Client: An arginine juts from a helix at this site on a bacterial class I SAM-dependent methyltransferase. What should a minibinder place around it?

The target: MSKFDLVAELFQDIPYMRQFEAEILRDLILQEGARKIIEVGFYQGKSSAYIGAILEDQGEEGSLLTLDMASARRHRPNIEDLLEKAGLAQRVTPIFCKRSYTWELQRLISAPERPLFDFCYFDGGHTWDSTGFGVLLIDMLLRPGGLLLLDDMDWTMSRSKHYQSKPELLRKFDADEVESKPVRLVWDTVLTHLGYEQVREYPDAHWGLARKPF

The 65-residue starting binder: ATDAELDILYAELRDILKNNPDTITVDEALERIQAIAAAAGITLTPDDIDEMEDFIIDLLFYLGK

The two are predicted to dock like this:
């Protein structure tokens, strides 16, 4: 049994990444030969476990650095529980950010030896500010020719349970922003400005795949 | 709060959210968990409350889909 199949079996009831999405992700990682991967947004860690499993099945080298808010540790099970159960703790390094994952990205960018990643799975904050700034920072951490996979291409504030439950918060935004698709706007504007090739979309996964210029 | 006290409160918070996924707001969940903490003699720091709010948002997003 591959590690990928183990993760699929163990974590069927853990939310988010469906097995067909993980299969697409496996194909992308294998075809690219990606070894150093960064993920923004892990929630309970199912996507992180799948990526760790893909890297484990490929061979000895390969690692995932993944970031989320400190509150993500409070899920039961949490990412650390999943990684231990699947035997992937050596492959996957979670970082629990106090206020902002963009601050942790700044720390990586400013390090004396800045890491460069082959591949980024971006499932972070969905708003224009968070996604736009996050993507600009990720660009500085991707190698030339690296891949960026954006999740939540069709997310809108107006359909979000969080914003629906806080009408006073929604009132602070312009009506067109509330109905916009901020991730898709970043895809259309920021990535175009940075010269990315929009390789394809995966409509059933709500994903957009782009390649950083060589 | 201590980690042991927070574990108790988060277990209660998960139950509150799972039993009321369509009807409870973020602010209502925060008010209820703070009341439970007070009744149990548990002191929540501002950082504890901020972290609980983030957790509530994430879990309600999952449960409300």
């Amino acid at each position: 049994m591959s590690k990928f199949d183990l993760v699929a079996e163990l974590f069927q009831d853990i939310p988010y990444m469906r097995q067909f999405e993980a299969e697409i992700l496996r194909d992308l990682i294998l075809q690219e030969g990606a070894r150093k991967i960064i993920e923004v947004g892990f929630y309970q860690g199912k996507s992180s476990a799948y990526i760790g499993a893909i890297l484990e099945d490929q061979g000895e080298e390969g690692s995932l650095l993944t970031l989320d808010m400190a509150s993500a540790r409070r899920h039961r099970p949490n990412i650390e529980d999943l990684l231990e159960k699947a035997g992937l703790a050596q492959r996957v390094t979670p970082i629990f950010c106090k206020r902002s994952y963009t601050w942790e990205l700044q720390r990586l960018i400013s390090a004396p030896e800045r890491p460069l990643f082959d591949f980024c799975y971006f499932d972070g904050g969905h708003t224009w500010d968070s996604t736009g700034f996050g993507v600009l920072l990720i660009d500085m951490l991707l190698r030339p020719g690296g891949l960026l996979l954006l999740d939540d291409m069709d997310w809108t504030m107006s359909r979000s349970k969080h914003y629906q439950s806080k009408p006073e918060l929604l009132r602070k935004f312009d009506a067109d922003e509330v109905e916009s698709k901020p991730v898709r706007l970043v895809w259309d504007t920021v990535l175009t400005h940075l010269g990315y090739e929009q390789v394809r979309e995966y409509p059933d996964a709500h994903w957009g795949l782009a390649r950083k210029p060589f | 709060a201590t980690d042991a006290e927070l574990d108790i409160l988060y277990a209660e918070l998960r139950d509150i959210l799972k039993n009321n996924p369509d009807t409870i707001t973020v602010d209502e969940a925060l008010e209820r968990i703070q009341a439970i903490a007070a009744a149990a003699g548990i002191t929540l720091t501002p950082d504890d409350i901020d972290e609980m709010e983030d957790f509530i948002i994430d879990l309600l997003f999952y449960l409300g889909k």

Consultant: That is target Arg74. Binder helices 1 and 3 meet there, and helix 3 continues past target Tyr43 toward Trp155 and His162. All structures and outcomes here are predictions, with no measured affinities behind them.

Client: How does p.Glu51Tyr + p.Asp58Leu, in helix 3, compare with the start?

Consultant: It ranks far lower. Binder Glu51 originally rests against target Ser71 and forms a salt bridge with Arg74, while binder Asp58 meets target Tyr43. The mutant cannot be placed reliably. Losing the charge pair and adding bulk may hurt, but the mutations are not separated.

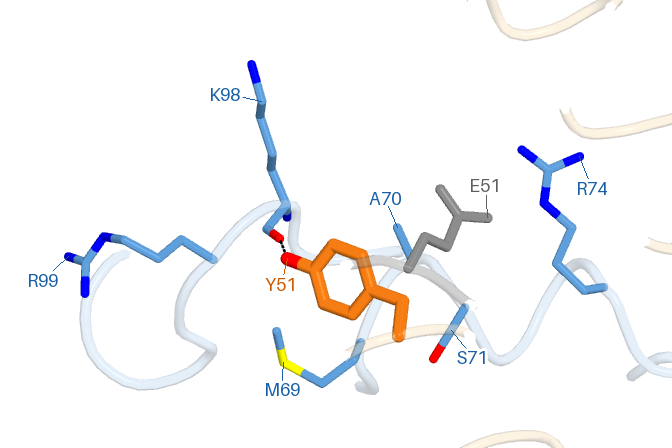
Binder p.Glu51Tyr, with the old side chain gray, the new one orange, and target residues including Ser71, Arg74 and Lys98 blue. Only one of the repeated predictions is pictured each time, with dashes for its possible hydrogen bonds; the text counts only contacts that most of the models share.

Client: What about p.Arg14Tyr in helix 1?

Consultant: It is expected to be a much weaker binder. Binder Arg14 hydrogen-bonds to the target's Arg74 backbone and lies against Arg76 despite their like charges. Tyrosine yields no dependable pose, suggesting that arginine's reach and hydrogen bonding outweigh the repulsion.

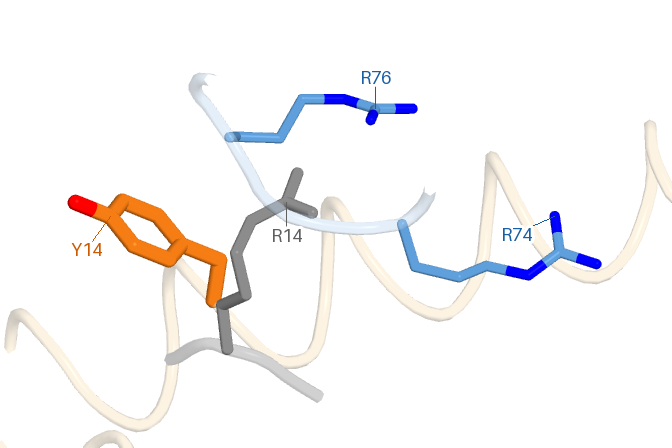
Binder p.Arg14Tyr beside target Arg74 and Arg76.

Client: And p.Asp3Glu + p.Phe61Glu?

Consultant: That comes out ahead in the prediction and becomes the incumbent, the design on which subsequent mutants are built. In helix 1, Asp3 has no steady partner, whereas the longer Glu3 forms a salt bridge with target Arg74. In helix 3, position 61 trades packing against target Tyr16 and Trp155 for hydrogen bonds to Ser160 and the backbone of Lys161 and His162. Either carboxylate could supply the gain.

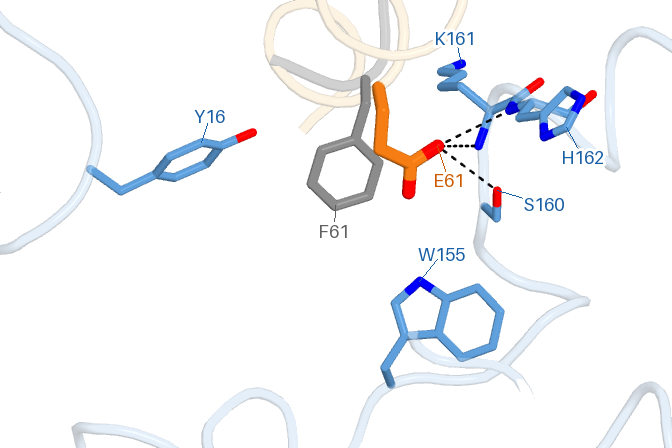
Binder p.Phe61Glu among target Tyr16, Trp155, Ser160, Lys161 and His162.

Client: What does the charge reversal p.Asp27Arg do in helix 2?

Consultant: The rank is about level, so the incumbent stays. The salt bridge to target Lys166 disappears and arginine finds no lasting partner, so that bridge appears dispensable.

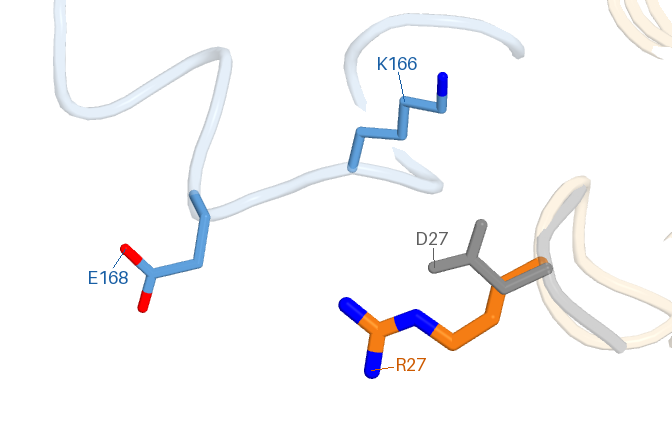
Binder p.Asp27Arg near target Lys166 and Glu168.

Client: How does p.Tyr10Gln + p.Glu51Ser fare?

Consultant: It falls far behind in the prediction. In the incumbent, Tyr10 of helix 1 lies against target Arg74 while binder Glu51 pairs with its charge. The smaller replacements plausibly loosen that hold, though the mutant's placement is too uncertain to tell.

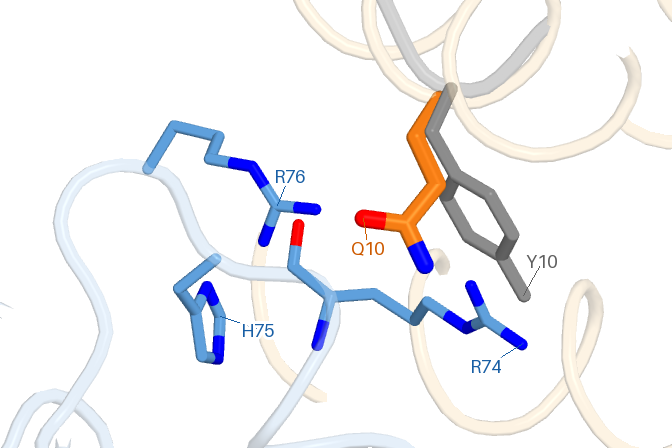
Binder p.Tyr10Gln, laid onto the earlier design's pose, with target Arg74, His75 and Arg76.

Client: What about p.Asp58Ser + p.Tyr62Asn, late in helix 3?

Consultant: This mutant ranks higher, and both mutations carry forward. Binder Asp58 sits against target Tyr43 and near the like-charged Asp68; serine is neutral and only grazes Tyr43. Binder position 62 leaves target Pro15 and Tyr16 for Tyr43. Elsewhere, binder Lys65 gains a salt bridge to target Asp123, and binder Glu61 exchanges its backbone partners for a hydrogen bond to target Trp155. Relieved repulsion may contribute, but neither mutation is isolated.

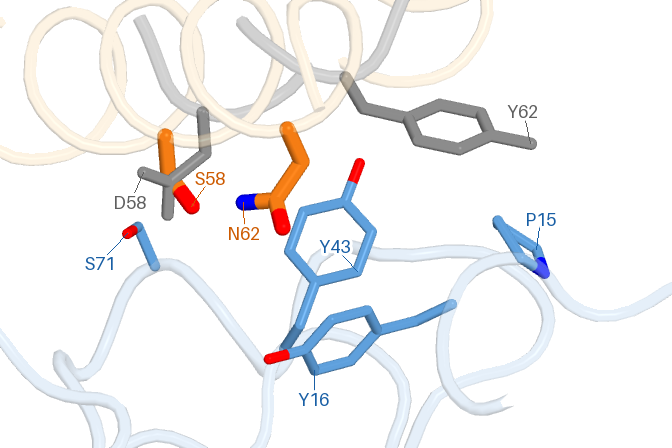
Binder p.Asp58Ser + p.Tyr62Asn with target Pro15, Tyr16, Tyr43 and Ser71.

Client: And p.Arg14Tyr + p.Glu61Asp?

Consultant: Much weaker binding is expected. Binder Tyr14 loses arginine's contacts with target Arg74 and Arg76. Binder Glu61 hydrogen-bonds to target His126, Trp155 and Ser160, but the shorter aspartate keeps only Ser160. Since p.Arg14Tyr is very costly alone in the starting design, aspartate's share is unclear.

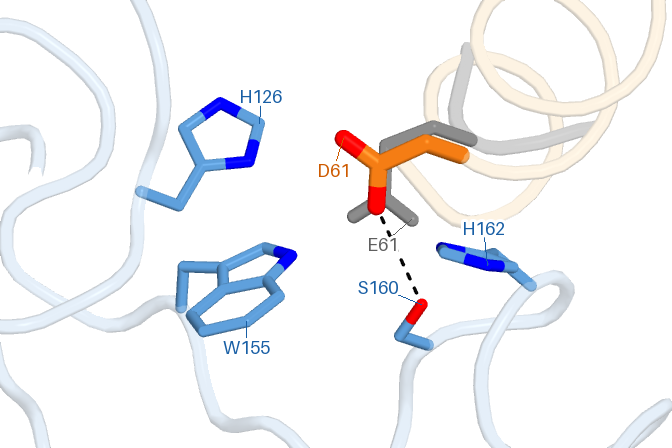
Binder p.Glu61Asp with target His126, Trp155, Ser160 and His162.

Client: Where does p.Leu59Tyr, in helix 3, land?

Consultant: Ahead in the prediction, making it the new incumbent. Both side chains merely brush target Tyr43, so direct contacts do not explain it. The effect may be indirect: binder Leu60 now settles against target Lys161 and His162, and binder Glu61 gains a hydrogen bond to that histidine.

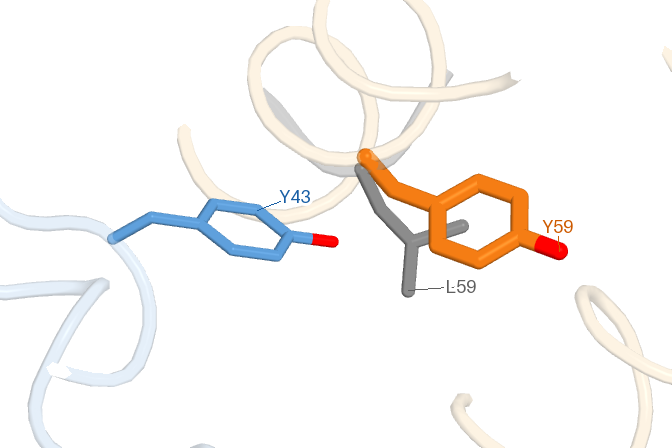
Binder p.Leu59Tyr beside target Tyr43.

Client: What happens with p.Glu51Trp + p.Phe55Gly?

Consultant: It ranks far lower, with no trustworthy pose. The binder gives up Glu51's salt bridge and the Phe55 ring that covers target Ser71, Arg74 and His75. Glycine may also destabilize helix 3.

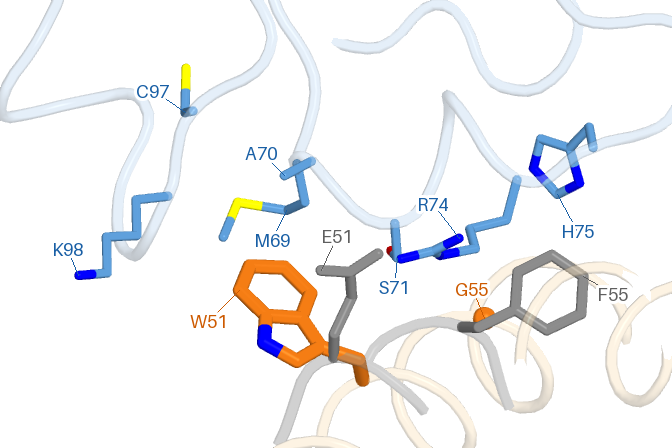
Binder p.Glu51Trp + p.Phe55Gly with target residues including Ser71, Arg74, His75 and Lys98.

Client: And p.Ile8Glu in helix 1?

Consultant: The prediction is essentially unchanged, and the incumbent keeps Ile8. Neither side chain makes steady contact with the target, which fits that indifference.

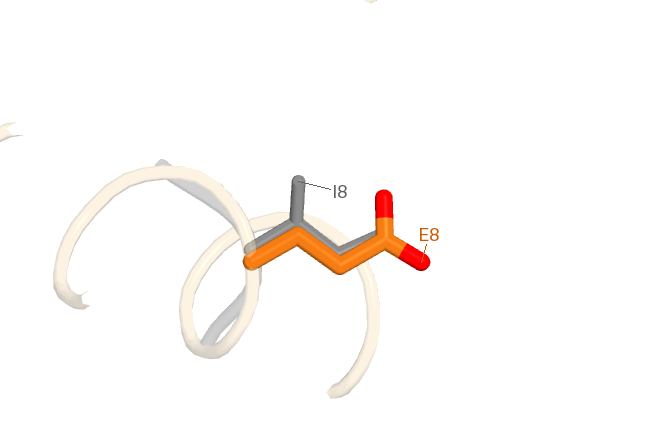
Binder p.Ile8Glu, with no target residue close enough to draw.

Client: How about p.Glu51Asp + p.Leu60Asn?

Consultant: That is expected to be a weaker binder. Binder Asp51 keeps the charge but loses the bridge to target Arg74, probably for lack of reach. Binder Asn60 still meets target Lys161 but not His162, which also loses its hydrogen bond with binder Glu61. New salt bridges elsewhere apparently do not compensate.

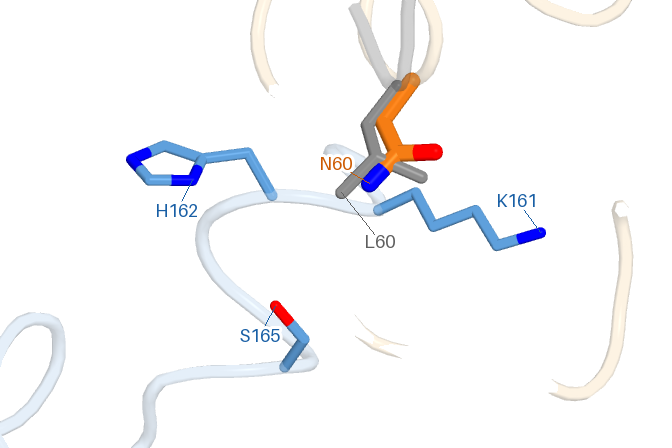
Binder p.Leu60Asn near target Lys161, His162 and Ser165.

Client: What of p.Arg14Leu + p.Phe55Asn?

Consultant: The prediction puts it far behind. Leucine's side chain cannot donate binder Arg14's hydrogen bond, and asparagine lacks Phe55's broad face. Both original residues engage target Arg74, but no reliable pose shows what replaces those contacts.

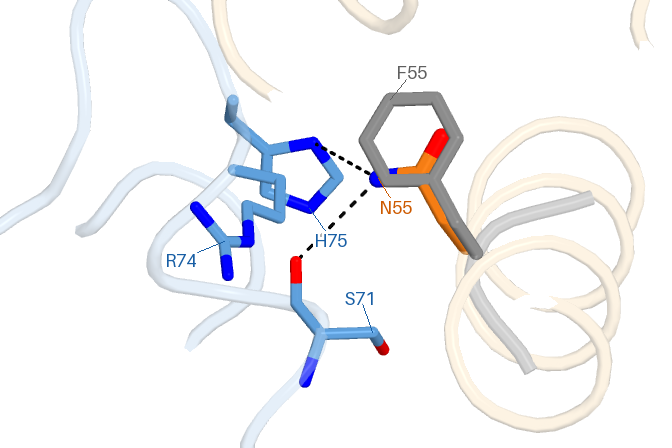
Binder p.Phe55Asn with target Ser71, Arg74 and His75.

Client: And p.Leu6Asp + p.Asp7Leu in helix 1?

Consultant: It ranks lower. Binder position 6 stays against target Arg74 and adds a salt bridge, while position 7 loses its bridge to target Arg76 and scarcely reaches it. Another acid at Arg74 seemingly cannot offset the losses, which include binder Glu61's bond to target His162.

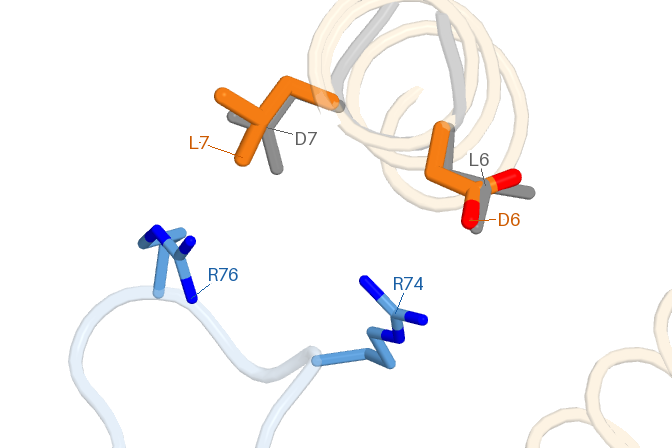
Binder p.Leu6Asp + p.Asp7Leu beside target Arg74 and Arg76.

Client: What does p.Asp7Trp do alone?

Consultant: Weaker binding is predicted. Tryptophan lies against target Arg76 but cannot replace aspartate's salt bridge, suggesting that charge matters more than surface here.

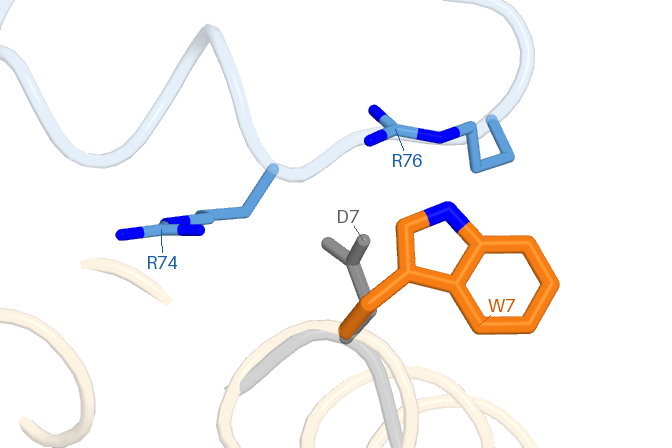
Binder p.Asp7Trp beside target Arg74 and Arg76.

Client: How does p.Phe55Tyr + p.Leu60Gly compare?

Consultant: It comes out behind. Binder Tyr55 keeps phenylalanine's partners, whereas Gly60 loses target His162 and hardly meets Lys161. Binder Glu61 also loses its hydrogen bonds to target His126 and His162. That points toward glycine, without clearing tyrosine's added hydroxyl.

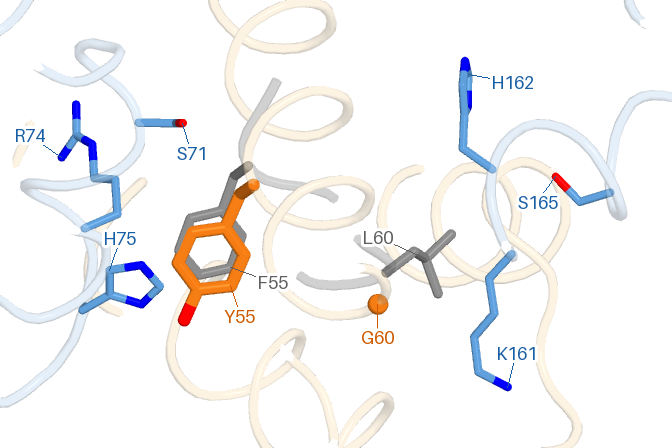
Binder p.Phe55Tyr + p.Leu60Gly with target Ser71, Arg74, His75, Lys161, His162 and Ser165.

Client: And p.Glu51Gln?

Consultant: It ranks about the same, so Glu51 stays. Glutamine still rests on target Ser71 and replaces the Arg74 salt bridge with a hydrogen bond. Length and polarity seem to matter more than charge at this position.

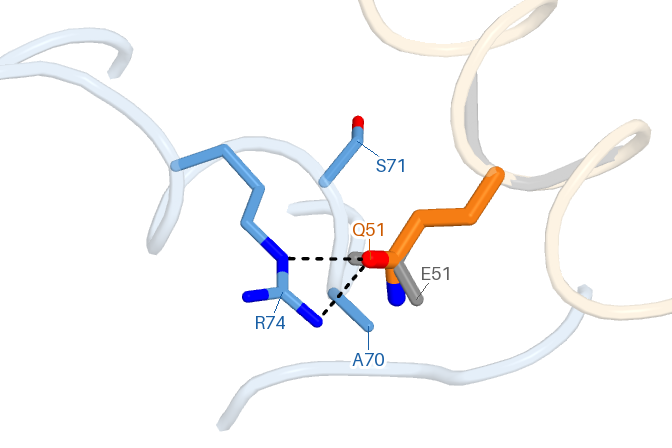
Binder p.Glu51Gln with target Ala70, Ser71 and Arg74.

Client: What about p.Phe55Thr + p.Leu60His?

Consultant: This one ranks far lower. Binder His60 retains leucine's partners, but the small Thr55 only skims target Ser71 and Arg74 and loses His75. The missing ring is the likelier cause, though it is not isolated.

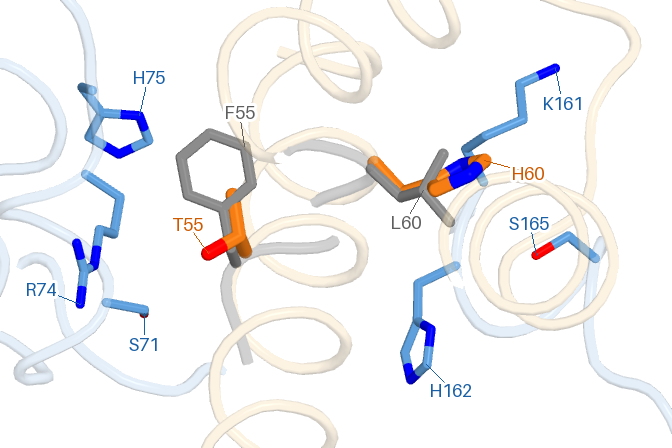
Binder p.Phe55Thr + p.Leu60His with target Ser71, Arg74, His75, Lys161, His162 and Ser165.

Client: Which design is best overall?

Consultant: The incumbent carrying p.Asp3Glu + p.Asp58Ser + p.Leu59Tyr + p.Phe61Glu + p.Tyr62Asn. It ranks far higher than the start, with a confidently predicted interface.

Its sequence: ATEAELDILYAELRDILKNNPDTITVDEALERIQAIAAAAGITLTPDDIDEMEDFIISYLENLGK

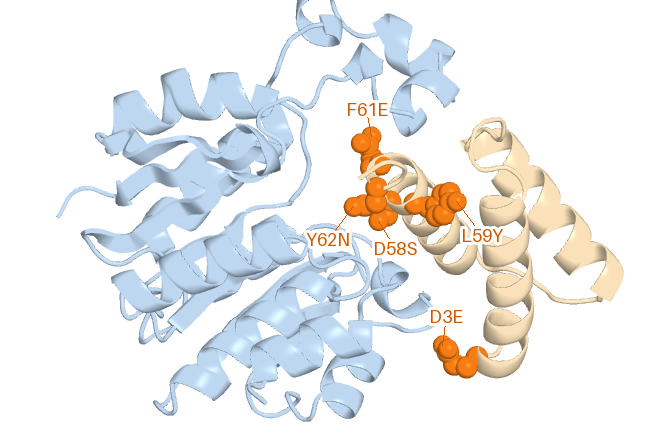
The whole final complex, with the target pale blue, the binder pale orange, and side chains that differ from the start as orange spheres.

Client: So what does this target want from a binder?

Consultant: Around target Arg74 and Arg76, the predictions favor a binder with an acid at 7, arginine at 14, and a long polar side chain, glutamate or glutamine, at 51. Binder Glu3 and the rings of Tyr10 and Phe55 complete that patch, though their support comes from paired mutations.

With the same caveat, they favor binder Leu60 against target Lys161 and His162, binder Glu61 reaching target His126, Trp155, Ser160 and His162, and small neutral polar residues at 58 and 62 near target Tyr43. Binder Tyr59 helps, perhaps indirectly, and binder Lys65 is modelled pairing with target Asp123, Asp151 and Asp152.

Binder positions 8 and 27 tolerate the mutations tried. The predictions argue against replacing Arg14 or Asp7 and, on paired evidence, against shortening 51 or 61, putting a bulky ring at 51, or stripping away the packing at 10, 55 or 60.